The starting design is a nanobody (VHH) that rests against a mostly helical surface of an ArpU family transcriptional regulator, using its CDR3 loop and several framework residues. All structures and outcomes described here are computed predictions, and none has been measured.

Target sequence: MQQLAFMDIELDKETRRKAEKLLSSYRNLDAIIKTQELEIAPKMTINYEPSESQRGNQFYSDTEQVVMLRERVDFNKLTKEKLHRIYNSLKPIQRQIWDLRYCDGMTDSYVYNELELTDRAYYRLKREMIAIVAEAFCLS

Starting design: QLQLVESGGGLVQAGGSMRLSCAASRNISIDLMGWHRQAPGKQRELVAKIDGTTTTYADSVKGRFTISRDNTKNTVYLQMNSLKVEDTAVYYCAAFDSVEAELYWGQGTQVTVSS

Here is the predicted structure of the unmutated complex.
């Protein structure tokens, strides 16, 4: 049945690792994006540093660097938007698991005791979260 | 470290066709792959990108170029039809790894369209 297949939490180890890393990165993405946007800011356009590369890299100007940096910022914003949509679609209890386990770095046992869940209920809810992230990012 | 290897470039007559390939060196969760190009004296520009099943094209190539992807081979393709002299450029593959929050670029392949 489709529910059982989705709830069949037999994700391989690597897929689970990737999904958990994404969950853990969620709080950090705002800071990463802001830092990257500051690197694009005009303070570098006056240039204490010339283009020190070969002649071909003169077409690889400060303007070209800005385009490449902007692309990375845009992709990180897309990642954040996907994670944010998933976060808001989760059950309230799952958002608390995300906050405590993945953002604050608390242990599994701390989290399920704090949230007054049985370990069985906690791991079921956590596996559902991980599967949703894995599917949304095509990790398997 | 992720490496991207482009292939398929070369010389082609205007009106002709060419297919570029870009293979990723390891099995990764690639959310977004694409092609950019840089003509002599111009800035690098987006040509096409693919995110899941969603594709995006620059206006100058719509209807002539098609991006596609083979996830089993970690490879993205750019099929270029009805080529014009102004398509002459170095074409770069790009891949974004959402897990590592990193953007990777290939070294580029030259496409030259002669009249």
């Amino acid at each position: 049945m489709q529910q059982l297949a989705f709830m069949d939490i037999e994700l391989d180890k690597e897929t689970r690792r990737k999904a958990e890393k994404l969950l853990s990165s969620y709080r950090n993405l705002d800071a990463i994006i802001k830092t990257q946007e500051l690197e694009i800011a005009p303070k570098m356009t006056i240039n204490y540093e010339p283009s020190e590369s070969q002649r071909g890299n003169q077409f690889y100007s400060d303007t070209e660097q800005v385009v490449m940096l902007r692309e990375r910022v845009d992709f990180n914003k897309l990642t954040k938007e996907k994670l944010h949509r998933i976060y808001n679609s989760l059950k309230p209890i799952q958002r608390q698991i995300w906050d405590l386990r993945y953002c604050d770095g608390m242990t599994d046992s701390y989290v399920y005791n704090e949230l007054e869940l049985t370990d069985r209920a906690y791991y079921r809810l956590k596996r559902e979260m991980i599967a949703i992230v894995a599917e949304a990012f095509c990790l398997s | 470290q992720l490496q991207l290897v482009e292939s398929g470039g070369g010389l082609v007559q205007a009106g002709g066709s060419m297919r570029l390939s870009c293979a990723a060196s390891r099995n990764i969760s690639i959310d977004l792959m694409g092609w950019h190009r840089q003509a002599p004296g111009k800035q690098r520009e987006l040509v096409a990108k693919i995110d899941g099943t969603t594709t995006t094209y620059a206006d100058s190539v719509k209807g002539r170029f098609t991006i596609s992807r083979d996830n089993t081979k970690n490879t993205v393709y750019l099929q270029m039809n009805s080529l014009k002299v102004e398509d002459t450029a170095v074409y770069y593959c790009a891949a974004f790894d959402s897990v590592e929050a990193e953007l990777y670029w290939g070294q580029g392949t030259q496409v030259t369209v002669s009249s």

Residues are numbered sequentially along each chain, without an antibody scheme. In the binder's CDR3, V99 lies against target K18, K21 and L22, and E100 forms a salt bridge with K21. Binder S98 hydrogen-bonds to target T79, while F96, L103 and the CDR1 residue L32 gather around target F75. From the framework, H36 hydrogen-bonds to target E71, W105 covers M68, and R44 and D51 pair with E64 and K82, respectively.

The CDR3 mutation V99E is predicted to be deleterious. Valine contacts target K18, K21 and L22, whereas the glutamate variant has no reliable placement. Despite the nearby lysines, the site probably suits a nonpolar group that can lie against leucine and the lysines' hydrocarbon stems.

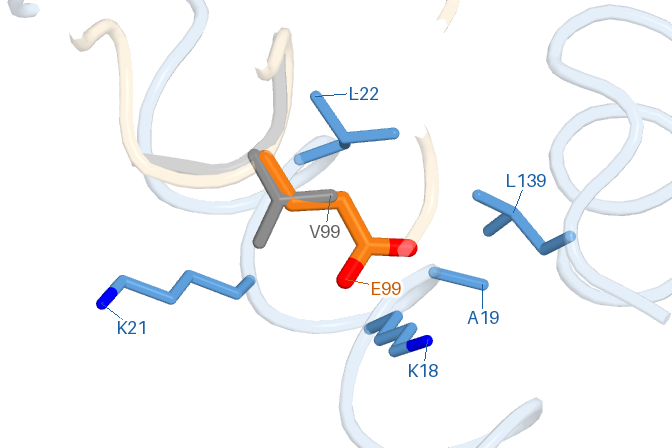
V99E overlaid on the starting pose near target K18, K21 and L22, with the old side chain gray, the new one orange and target residues blue. Here and below, any dashes link polar atoms that lie close in one sampled model; the text follows the consensus of the predictions, so the two can differ.

L103I, also in CDR3, is predicted to be deleterious relative to the start. Leucine spans target E71, R72 and F75, and with isoleucine the pose becomes uncertain. Branching closer to the backbone may fit this arrangement of the loop less well.

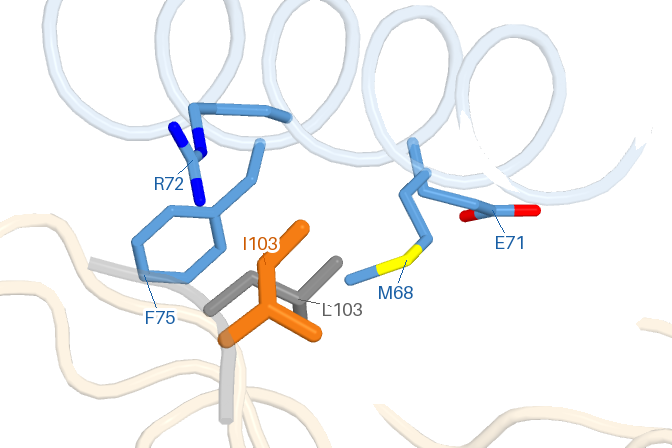
L103I beside target M68, E71, R72 and F75.

For E100W, the prediction is deleterious. The mutation removes the binder's salt bridge to target K21, and no well-defined complex emerges. A bulky, uncharged ring appears to be a poor substitute for that charge pair.

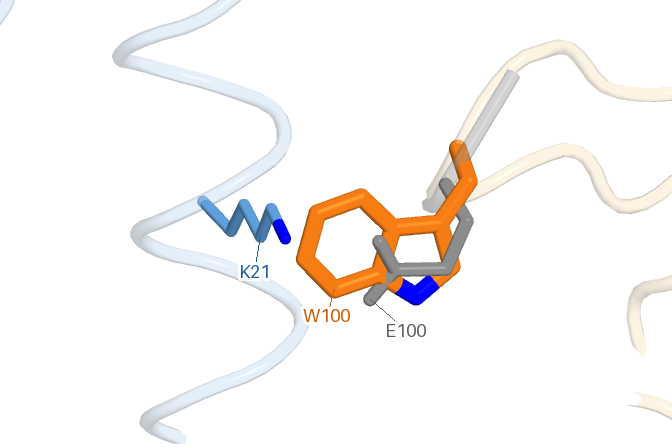
E100W overlaid on the starting pose beside target K21.

A101W is predicted to have a deleterious effect. This CDR3 alanine only grazes target R72 and N76, yet the tryptophan variant cannot be placed with confidence. Light contact need not mean that there is room for a large side chain.

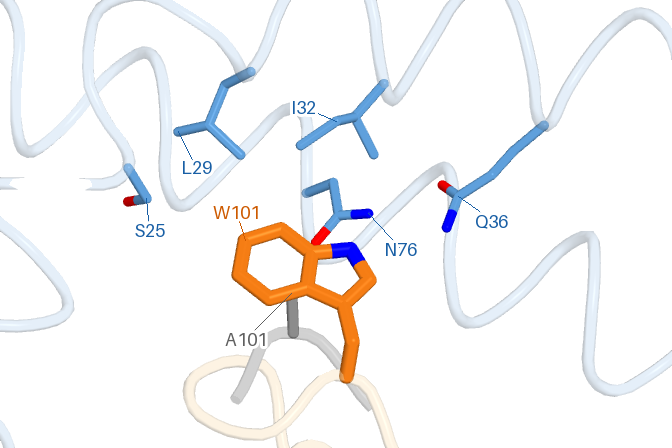
A101W with target S25, L29, I32, Q36 and N76.

Together, S98F and L103I are predicted to be strongly beneficial, and this variant becomes the best design so far. Serine's hydrogen bond to target T79 and contact with F137 give way to a ring that lies against F75, L78, T79, K82 and F137. Binder I103 keeps only R72 of leucine's partners. The pose shifts: binder Q43 reaches target V67 and E102 forms a salt bridge with R72, while L32 leaves F75 and F96 leaves N76. Comparison with L103I alone points to F98 as the source of the gain, probably because it fills a largely hydrophobic patch.

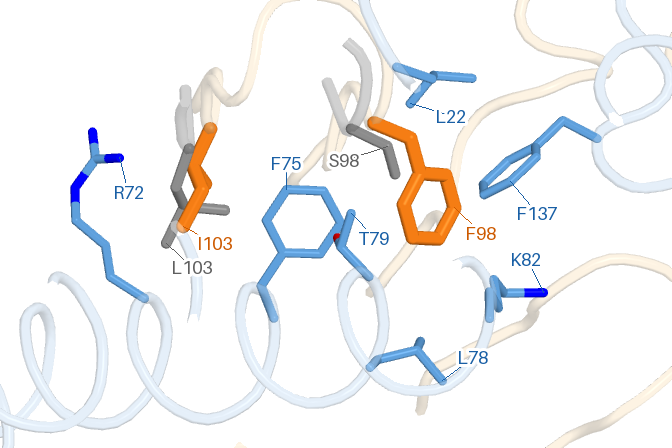
S98F and L103I among target R72, F75, L78, T79, K82 and F137.

On this new background, F96N is predicted to be deleterious. Asparagine still touches target F75, and binder I30 gains a contact with target C138. A small polar amide presumably makes a poorer partner for F75 than another aromatic ring does.

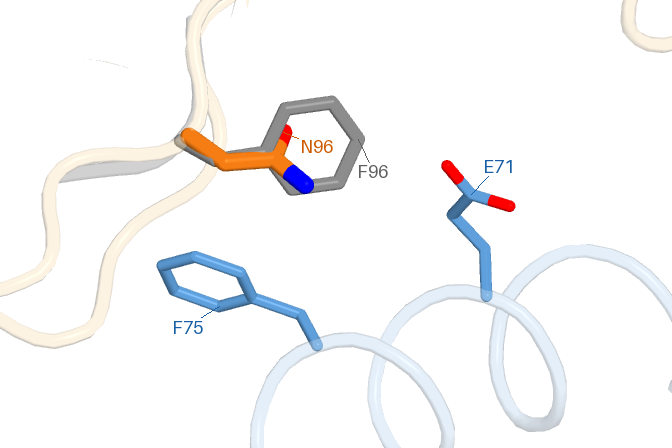
F96N beside target E71 and F75.

F98Y is predicted to be beneficial and is carried forward with I103. Tyrosine retains the ring's contacts with target F75, L78, T79, K82 and F137 and adds a hydrogen bond to K82. The gain likely comes from engaging a polar group at the edge of the patch while preserving the hydrophobic fit.

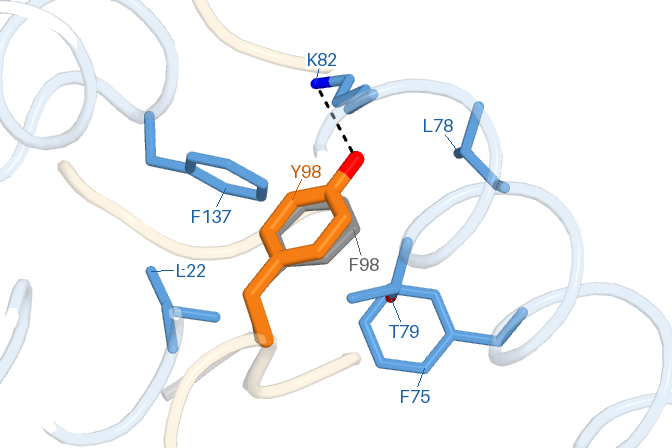
F98Y among target F75, L78, T79, K82 and F137.

V99E, now made in the Y98 design, is predicted to be strongly deleterious. Valine's fit against target K18, K21 and L22 gives way to an uncertain pose. The aromatic neighbor evidently does not make a charge tolerable here.

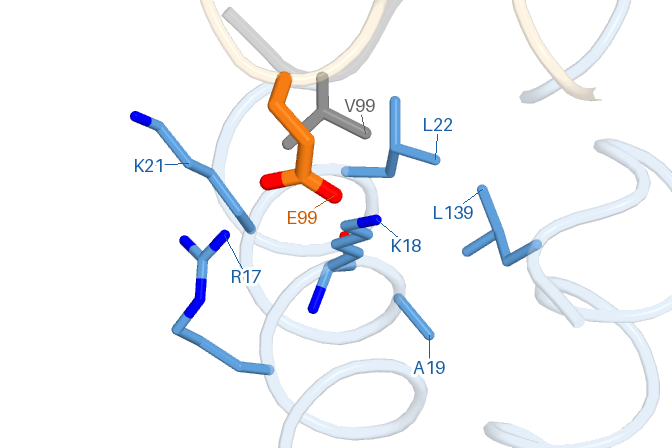
V99E overlaid on the earlier pose near target R17, K18, K21 and L22.

A strongly deleterious effect is predicted for A101Y. Alanine makes only glancing contact with target R72 and N76, and the tyrosine variant has no dependable pose. As with tryptophan, a large ring may crowd the interface or disturb the loop.

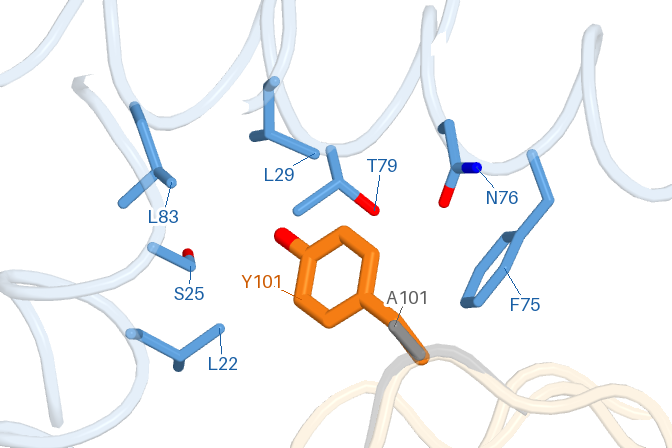
A101Y overlaid on the earlier pose near target S25, L29, F75, N76 and T79.

The pair Y98N and I103V is predicted to be strongly deleterious. It removes the binder's ring from the patch around target L78 and F137 and shortens I103, which contacts target E71 and R72 in the best design so far. The complex is no longer well defined. Lost hydrophobic surface is a plausible cause, but the two mutations cannot be separated.

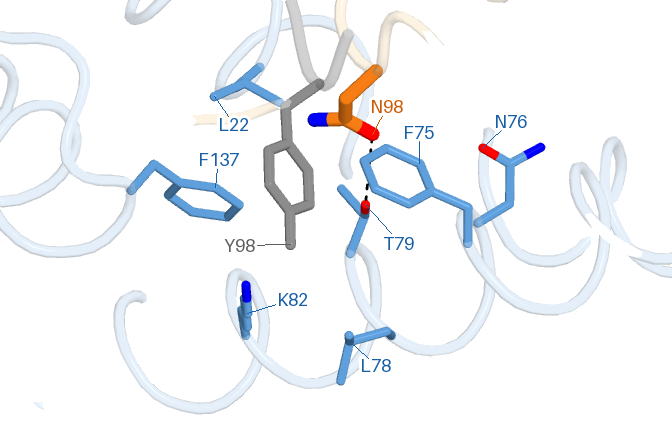
Y98N among target F75, L78, T79, K82 and F137.

Combining I30D in CDR1 with Y98S is predicted to be strongly deleterious. Binder I30 originally lies against target K18 and L139, with Y98 in its hydrophobic patch. The variant adopts a different pose, in which D30 touches target R120 and A121 and forms a salt bridge with R124, which S98 also contacts. These interactions apparently fail to replace the old ones, though neither mutation can be blamed individually.

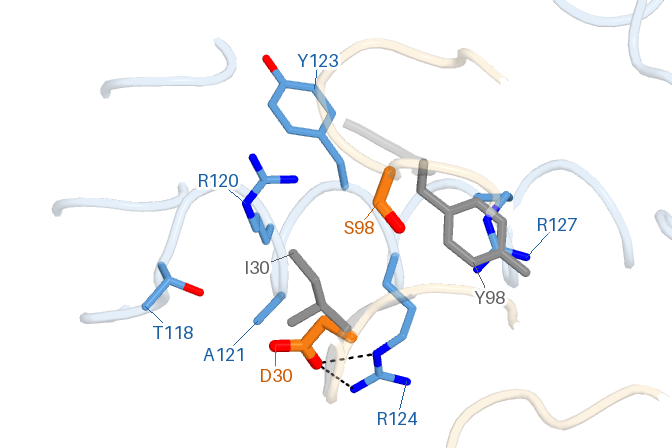
Y98S and I30D near target R120, A121 and R124, with the earlier binder overlaid on the new pose.

For Y98S with V99E, the predicted effect is strongly deleterious. The variant gives up both the ring that reaches target K82 and F137 and the valine beside L22, and it lacks a credible placement. V99E is already very damaging alone, so this says little about serine.

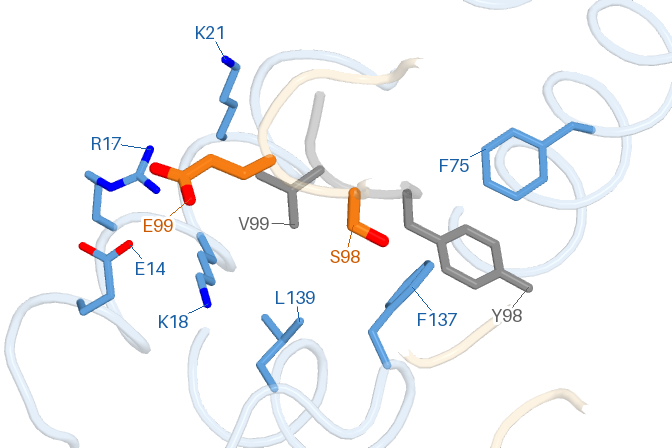
Y98S and V99E overlaid on the earlier pose near target K18, K21, F75 and F137.

F96R is predicted to be strongly deleterious. With a long, charged side chain replacing the ring against target F75, the binder's position is unresolved. Taken with F96N, this suggests that the position needs nonpolar, perhaps specifically aromatic, contact.

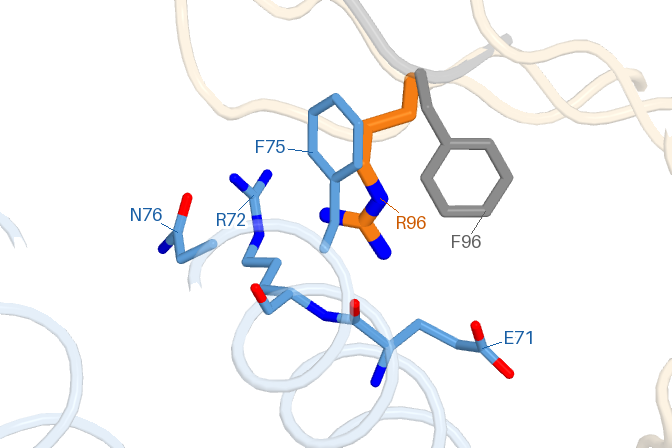
F96R overlaid on the earlier pose near target E71, R72, F75 and N76.

The prediction for V99T is strongly deleterious. Threonine keeps valine's contacts with target K18 and L22 but loses K21. Because the two side chains are close in shape, the likely cost lies in exchanging a methyl for a hydroxyl, consistent with the nonpolar preference suggested by V99E.

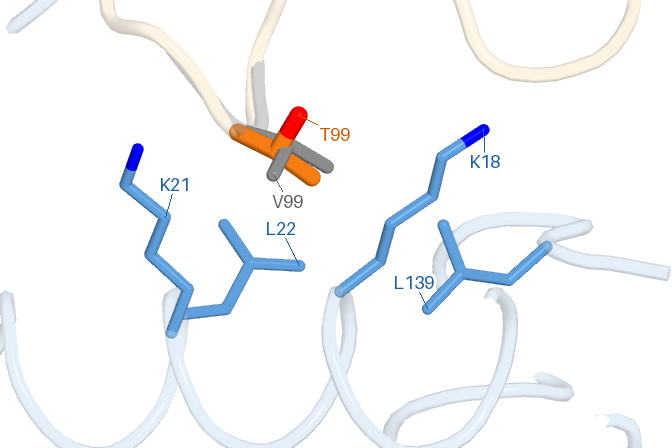
V99T beside target K18, K21, L22 and L139.

Y98H and I103T are jointly predicted to be strongly deleterious. A smaller, more polar ring replaces the tyrosine that hydrogen-bonds to target K82, and threonine replaces the isoleucine against E71 and R72. No reliable pose results, and reduced nonpolar contact at either position could be responsible.

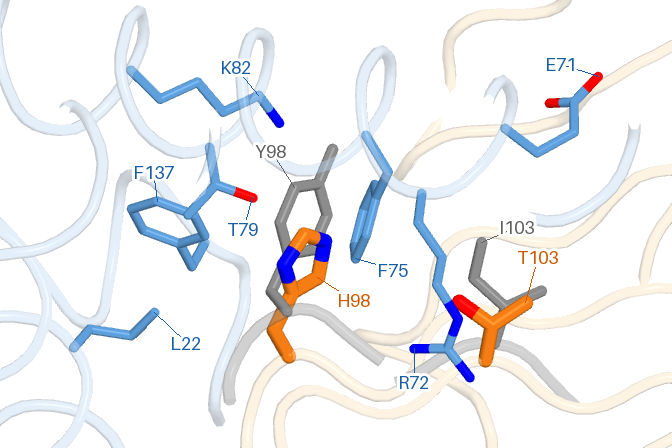
Y98H and I103T overlaid on the earlier pose near target E71, R72, F75, K82 and F137.

I30S is predicted to be strongly beneficial and is retained. Serine stays against target L139 but gives up K18, while the neighboring binder S29 gains a hydrogen bond to the backbone of target C138. The smaller side chain may let CDR1 settle against this loop near the target's C-terminus.

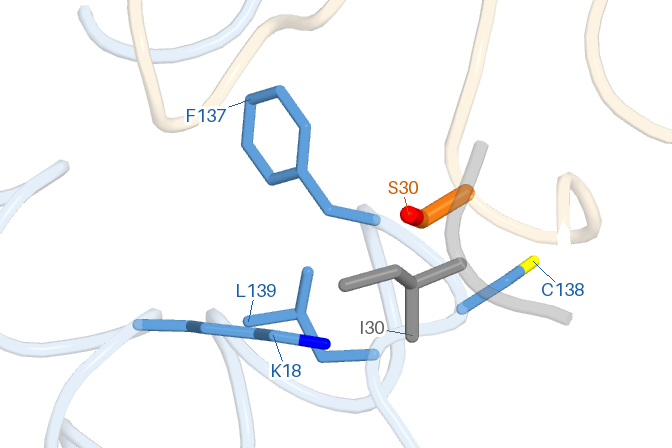
I30S beside target K18, F137, C138 and L139.

The best design overall carries I30S, S98Y and L103I, a combination predicted to be strongly beneficial relative to the start.

Final design: QLQLVESGGGLVQAGGSMRLSCAASRNISSDLMGWHRQAPGKQRELVAKIDGTTTTYADSVKGRFTISRDNTKNTVYLQMNSLKVEDTAVYYCAAFDYVEAEIYWGQGTQVTVSS

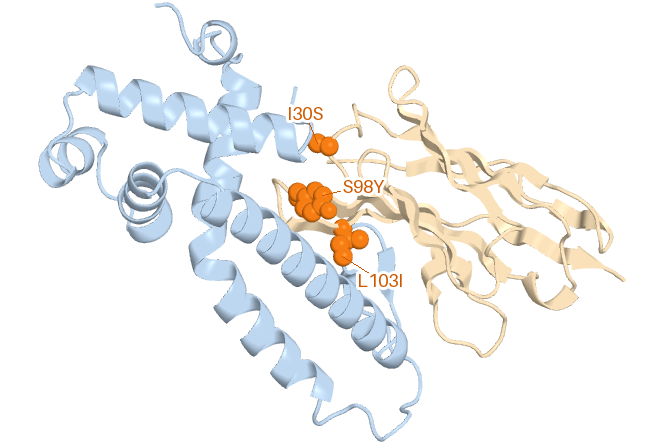
The final complex, with the target pale blue, the binder pale orange and the side chains that differ from the start as orange spheres.

Against this target, the predictions favor a CDR3 with a hydrophobic center. Binder position 98 does best with a large aromatic ring against target F75, L78, T79 and F137, preferably tyrosine, which also hydrogen-bonds to K82. Phenylalanine is favored at 96 against target F75, valine at 99 against K18, K21 and L22, and a small alanine at 101, whose backbone hydrogen-bonds to R72 in the final design. Isoleucine at 103 is accommodated alongside an aromatic residue at 98, but is not shown to be an improvement in itself. In CDR1, serine is preferred to isoleucine at 30, with S29 bonding to the target backbone.

Acidic binder residues meet the target's positive charges around this center: E100 pairs with R17 and K21, E102 with R72, and D51 with K82. The framework adds H36 against target E71, Q43 against T63 and V67, and R44 and W105 against M68, although of these surrounding positions only 100 is tested by mutation. The predictions argue against polar or charged replacements at 96 and 99 and against bulky rings at 100 and 101. Smaller polar residues at 98 also look unfavorable, though the variants that replace tyrosine with one all carry a second mutation.